Nanobody mutations against a Fromanvirus helicase

The target is a helicase from Fromanvirus, or possibly one domain of it: MLPQRFPTVVVSSTVQKARSLADALGLRDYYPYAADQRIFFEGARADRAVIDADADVPEDFMEDLYCTVQILFQGSISRVSVKTVT

The starting nanobody, numbered sequentially along its chain: QVQLVESGGGLVQSGDSLRLSCTASGRTSGIGVMGWYRQAPGKRRELVADIVRSGITNYADSVKGRFTISRDNTKDTVYLQMNSLKPEDTAVYYCNAFNFRYFENYWGKGTQVTVSS

Computed backbone of the complex, before any changes:
């Protein structure tokens, strides 16, 4: 079965920083979220999330990311520092 | 540093129940997921159940309906109630905790559960 593609979820302290991180990672298809935008993630379909290590993402958003990406869609969550992206 | 201490393992007969406990100590702030993995001889370690701080749970298919995970956030303790035990449940059971802020896993030393027929 071919996996169904979902945009990568990218979370940082602001939407602009999430876009910058996504660009640095070469992501073409992604949805950026600020750390305070948990409500806009509700109901999202995603099997990959990248979280900016320099962002303070609230625990409730982290739980939503874990339960959606890792549990429901059996995907992966990674933490990436802007400083380590080339 | 976080230390995880498991208790409650032992030797039981098929159909019996056991309750495992695991308490986290040290720098426990930020622990978002606590859970149990098991490893039988010659097999890979597998997730049995986990639970996030808000109480959402996940179970391996092989234990659904028989095992119940719970946690007490005030004590940083996770419990696994294991009912209707089968010989196939025989394994070392490892407590696991995951810190959402630092993306670090912590592991206990494991407790043996042996289910005889």
């Amino acid at each position: 079965m071919l996996p169904q593609r979902f945009p990568t979820v990218v979370v940082s302290s602001t939407v602009q920083k999430a876009r910058s991180l996504a660009d640095a990672l070469g992501l073409r298809d992604y949805y950026p979220y600020a750390a305070d935008q948990r409500i806009f993630f509700e109901g999202a379909r995603a099997d990959r999330a990248v979280i900016d290590a320099d962002a303070d993402v609230p625990e409730d958003f982290m739980e939503d990311l874990y339960c959606t990406v890792q549990i429901l869609f059996q995907g992966s969550i990674s933490r990436v520092s802007v400083k380590t992206v080339t | 540093q976080v230390q995880l201490v498991e208790s409650g393992g032992g030797l039981v007969q098929s159909g019996d129940s056991l309750r495992l406990s695991c308490t986290a100590s040290g720098r426990t702030s930020g622990i978002g997921v606590m859970g149990w993995y098991r490893q039988a001889p010659g097999k890979r370690r597998e997730l049995v159940a986990d639970i996030v701080r808000s109480g959402i749970t996940n179970y391996a298919d092989s234990v659904k309906g028989r095992f119940t995970i719970s946690r007490d956030n005030t004590k940083d303790t996770v419990y696994l109630q294991m009912n209707s035990l089968k010989p196939e449940d025989t394994a070392v059971y490892y407590c696991n905790a995951f810190n959402f802020r630092y993306f670090e896993n912590y592991w206990g030393k494991g407790t043996q559960v042996t289910v005889s027929s």

All structures, and the effect of every mutation, are inferred from computational prediction rather than measured.

1. The CDR2 mutant D50S is predicted to bind more tightly than the starting design. Ser50 hydrogen bonds to target Tyr66 just as Asp50 did, while binder Ile56 loses its packing against target Cys67. The gain may come from making the same bond without the cost of partly burying a charge. D50S enters the parent sequence.

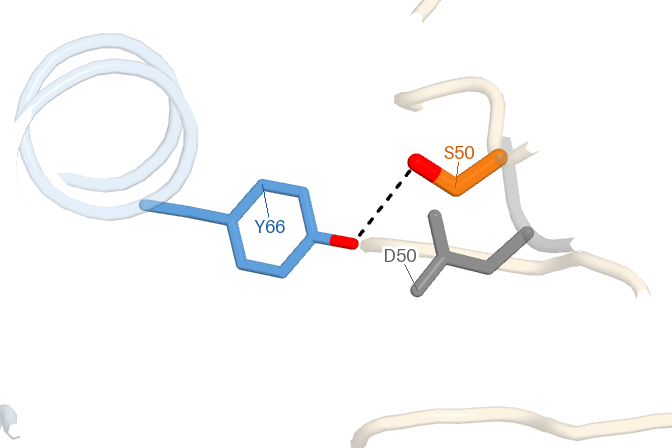
D50S beside target Tyr66, with the old side chain in gray, the new one in orange and target residues in blue. Here and below, any dashes link polar atoms that lie close in one sampled model; some don't hold up in repeat predictions, and the text doesn't count them.

2. With R53K and S54D together in CDR2, predicted affinity is far lower. In the parent sequence, Arg53 forms a salt bridge with target Glu59, and both Arg53 and Ser54 hydrogen bond to target Glu63. The mutant has no reliable pose. An aspartate beside Glu63 could be repulsive, but the two mutations cannot be separated, and neither is kept.

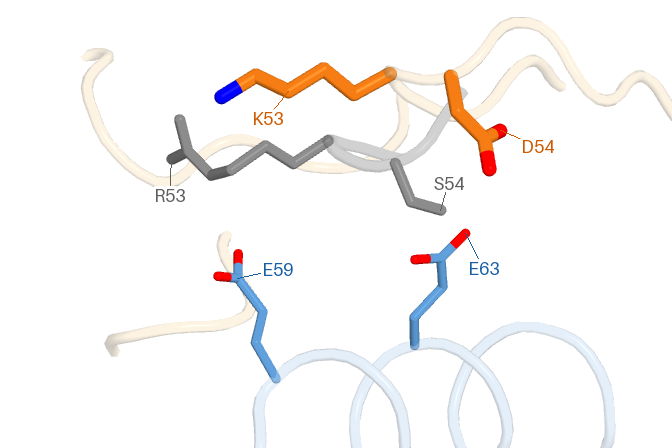
R53K and S54D with target Glu59 and Glu63.

3. R101P, in CDR3, ranks far lower than the parent sequence. Arg101 makes a backbone hydrogen bond to Arg79 on a target strand, whereas Pro101 only grazes that residue. Proline lacks an amide hydrogen and restricts the backbone, so it probably disturbs the loop. Binder Phe100 also comes off target Tyr66, and binder Arg53 loses its backbone bond to Glu63.

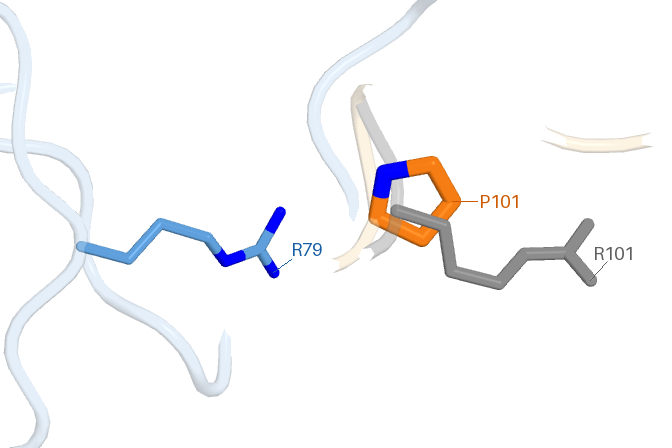
R101P next to target Arg79.

4. The mutant combining S50Y in CDR2 with F103H in CDR3 is predicted to bind much more weakly. It gives up the small serine bonded to target Tyr66 and a phenylalanine resting on target Ile51, Met62, Ile77, Ser78 and Arg79. No dependable pose emerges. Crowding at position 50 or polarity against that largely hydrophobic patch could each be responsible.

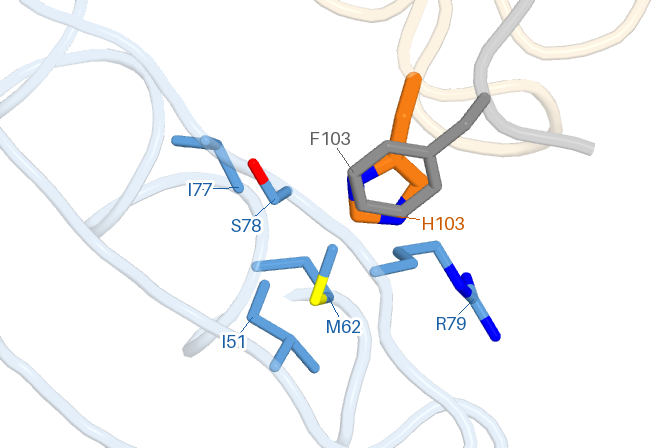
F103H with target Ile51, Met62, Ile77, Ser78 and Arg79.

5. R101T leaves predicted affinity essentially unchanged. Thr101 keeps the backbone bond to target Arg79, which suggests that this CDR3 position needs a suitable main chain more than it needs arginine. Elsewhere, binder Leu47 and Phe98 gain contacts while Ser50 and Val52 lose theirs with target Tyr66. The parent sequence retains Arg101.

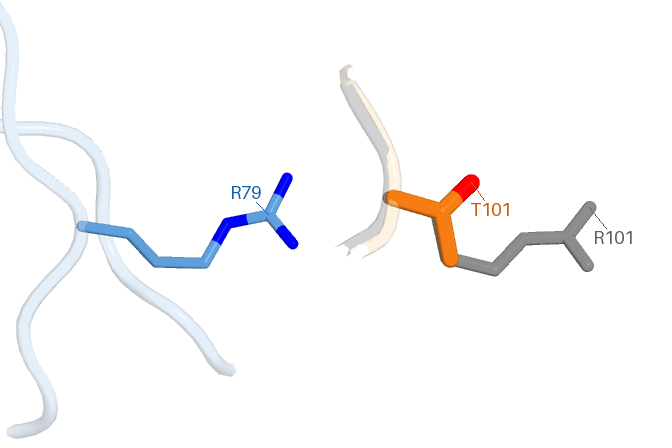
R101T next to target Arg79.

6. Predicted affinity is higher with V33A in CDR1. Alanine still packs against target Tyr66, and although binder Ser50 loses its hydrogen bond there, Phe98 now meets target Tyr66 and Gln70, and framework Leu47 reaches target Ile71. The smaller side chain may let the helix settle closer, though those new contacts largely appeared with R101T too, without benefit. V33A is carried forward.

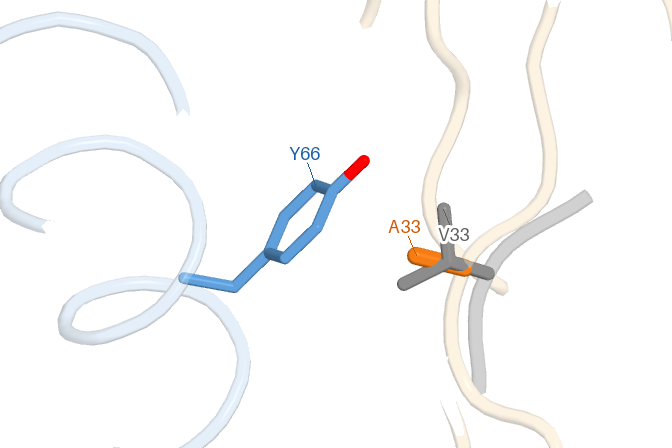
V33A against target Tyr66.

7. N96D, at the base of CDR3, ranks about level with the parent sequence. Asn96 only brushes target Tyr66, and Asp96 has no consistent contact with the target. The position seems too peripheral for the added charge to matter much, and the asparagine stays.

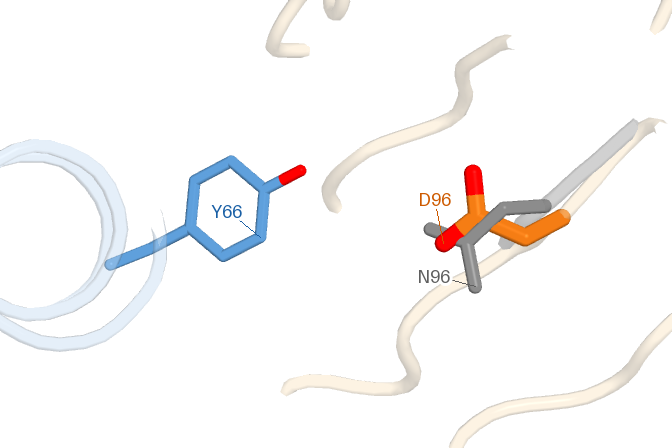
N96D and target Tyr66.

8. The CDR3 mutant F100H is predicted to bind far more weakly. Phe100 lies across Glu59, Met62, Glu63 and Tyr66 of the target helix. Histidine adds a hydrogen bond to Glu59 but packs only against Glu59 and Met62, and binder Arg53 loses its backbone bond to Glu63. One polar bond apparently cannot replace the broad coverage of the phenyl ring.

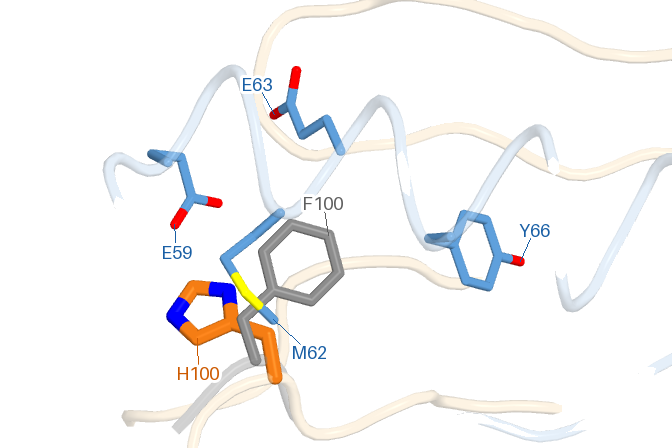
F100H with target Glu59, Met62, Glu63 and Tyr66.

9. G32S in CDR1 lowers predicted affinity. Gly32 has no regular contact with the target, and serine adds only a glancing one with Glu59, while the backbone bond from binder Arg53 to target Glu63 disappears. Glycine may leave room, or allow a loop shape, that CDR2 depends on, so this loss is probably indirect.

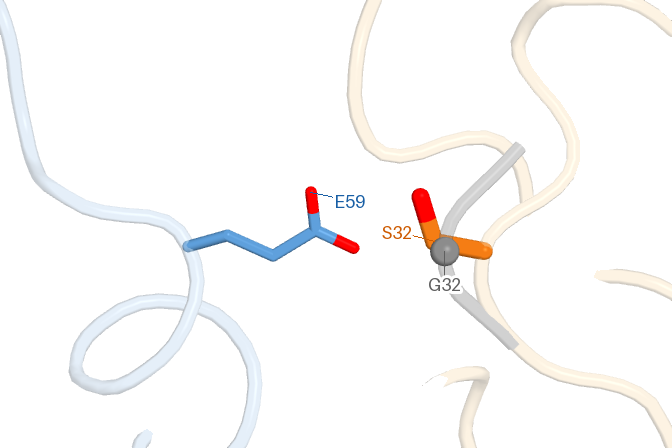
G32S near target Glu59.

10. Pairing I56S in CDR2 with F100L in CDR3 gives a mutant that ranks much lower. Ile56 lightly touches target Glu63 and Cys67, and serine loses even that. Leu100, like histidine, covers Glu59 and Met62 but misses Glu63 and Tyr66, and binder Arg53 again loses its backbone bond. Leucine may be too small a substitute, although I56S could share the blame.

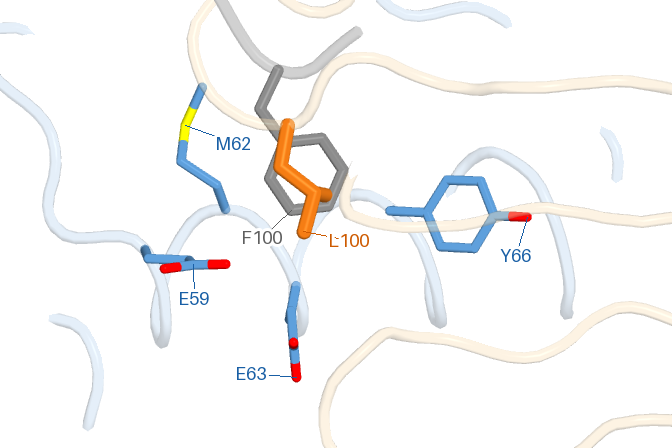
F100L with target Glu59, Met62, Glu63 and Tyr66.

11. The double mutant with R53H in CDR2 and F103M in CDR3 is predicted to bind more tightly. His53 replaces the salt bridge to target Glu59 with a hydrogen bond and packing, and keeps the backbone bond to Glu63. Met103 touches the same target residues as phenylalanine, and its flexibility may suit that hydrophobic patch. The contacts do not show which mutation helps, and both join the parent sequence.

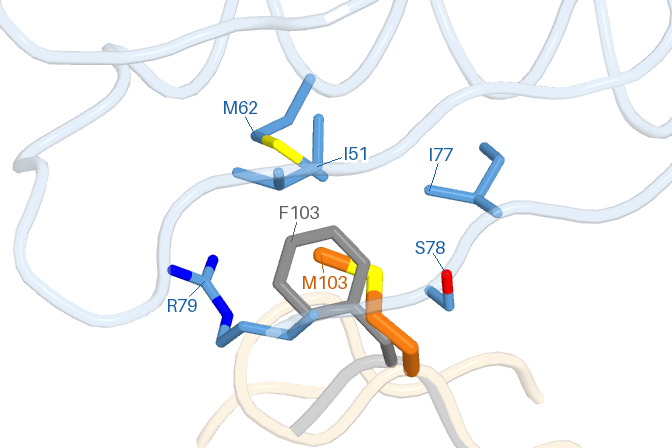
F103M with target Ile51, Met62, Ile77, Ser78 and Arg79.

12. Predicted affinity falls with F100S. Of the four helix residues that Phe100 covers, serine reaches only target Met62. The backbone bonds from binder positions 100 and 101 to target Arg79 also go, and binder Phe98 shifts from Gln70 to Met62. The ring thus appears both to cover the helix and to hold CDR3 against the strand.

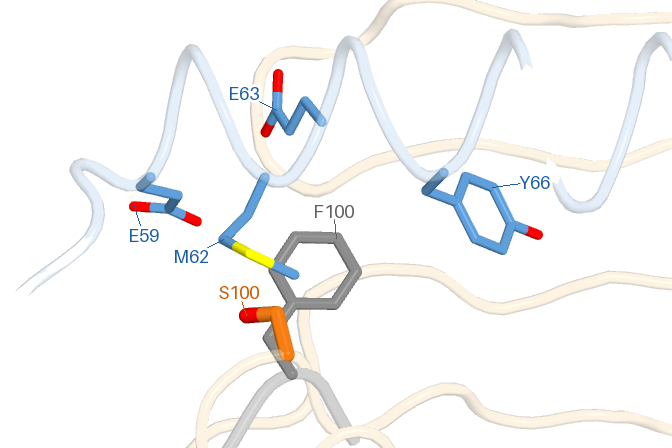
F100S with target Glu59, Met62, Glu63 and Tyr66.

13. S50K in CDR2, combined with F98Y in CDR3, ranks far below the parent sequence. Both original residues pack against target Tyr66, with Phe98 also touching Gln70, and the mutant cannot be placed on the target with confidence. A long, charged lysine may fit poorly here, but this mutant alone cannot distinguish that from an effect of the new hydroxyl.

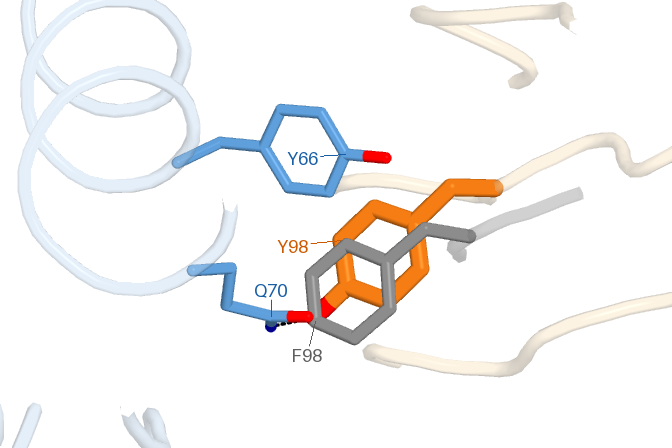
F98Y with target Tyr66 and Gln70.

14. With S50N and F100Y, the nanobody is predicted to bind much more weakly. Asn50 hydrogen bonds to target Tyr66 and touches Ile71, and Tyr100 covers the same helix residues as phenylalanine. However, the backbone bonds from positions 100 and 101 to target Arg79 are lost, as is that from His53 to target Glu63. Either larger side chain might nudge the loops out of position.

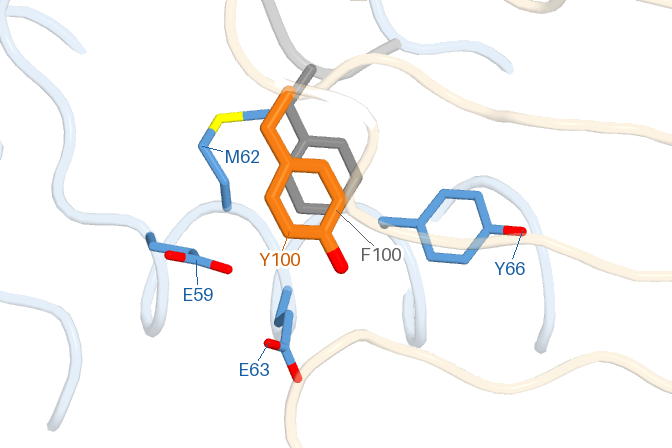
F100Y with target Glu59, Met62, Glu63 and Tyr66.

15. F98Y on its own makes no appreciable difference to predicted affinity. Tyrosine preserves the packing against target Tyr66 and Gln70 and adds a hydrogen bond to Gln70, while binder Ser50 loses contact with Tyr66. This tolerance points to S50K as the main problem in mutant 13. The parent sequence keeps Phe98.

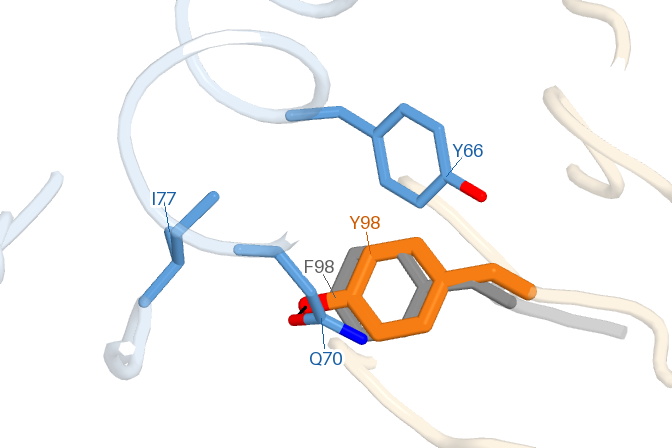
F98Y with target Tyr66, Gln70 and Ile77.

16. For V52Y in CDR2, predicted affinity is far lower. Val52 sits against target Glu63 and Tyr66, and the mutant yields no trustworthy pose. Most likely a tyrosine ring is too bulky for the space between this loop and the helix, so valine stays.

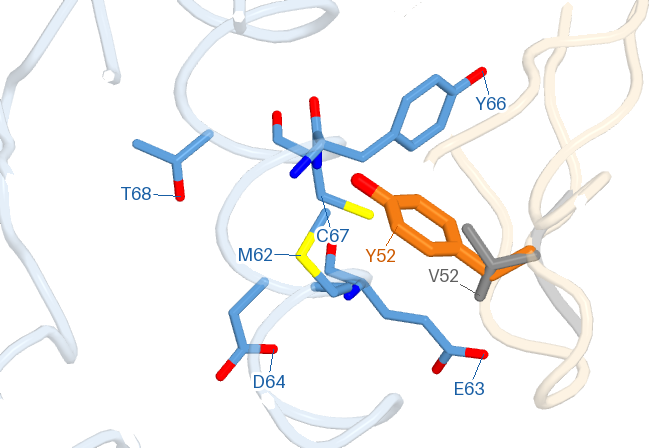
V52Y laid onto the parent sequence's pose, with target Met62, Glu63, Asp64, Tyr66, Cys67 and Thr68.

The best design is mutant 11, which carries V33A, D50S, R53H and F103M. It ranks far higher than the starting nanobody, and its interface is predicted with moderate confidence.

Its sequence: QVQLVESGGGLVQSGDSLRLSCTASGRTSGIGAMGWYRQAPGKRRELVASIVHSGITNYADSVKGRFTISRDNTKDTVYLQMNSLKPEDTAVYYCNAFNFRYMENYWGKGTQVTVSS

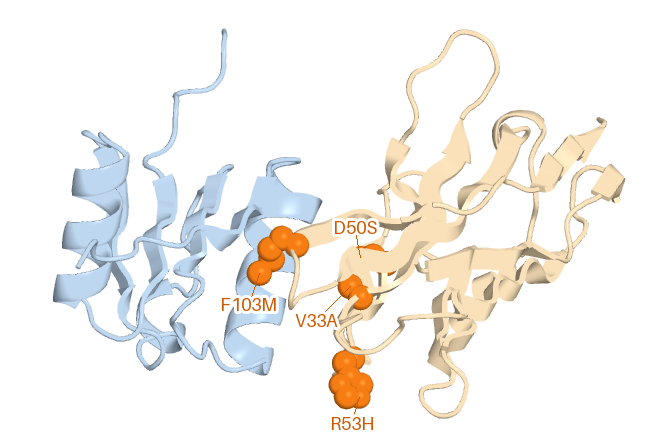
The final complex, with the target in pale blue, the binder in pale orange and the side chains that differ from the start as orange spheres.

The predictions favor a binder that grips both the target's helical face around Tyr66 and its strand at Arg79. Around Tyr66 they prefer compact, uncharged side chains at binder positions 33, 50 and 52, with Phe or Tyr at 98. Position 100 does best with phenylalanine, spanning target Glu59, Met62, Glu63 and Tyr66. The two glutamates are well matched by hydrogen-bonding residues, His or Arg at 53 and Ser at 54. On the strand side, position 101 appears to need a backbone able to bond to Arg79, and 103 a large hydrophobic side chain, Met or Phe, against target Ile51, Met62 and Ile77.

The models argue against bulk at 52, lysine and perhaps other large residues at 50, proline at 101, serine in place of Gly32, and smaller or more polar replacements for Phe100. Extra side-chain hydrogen bonds bring no predicted gain by themselves, whereas losing the backbone bonds to target Glu63 or Arg79 repeatedly accompanies weaker predicted binding.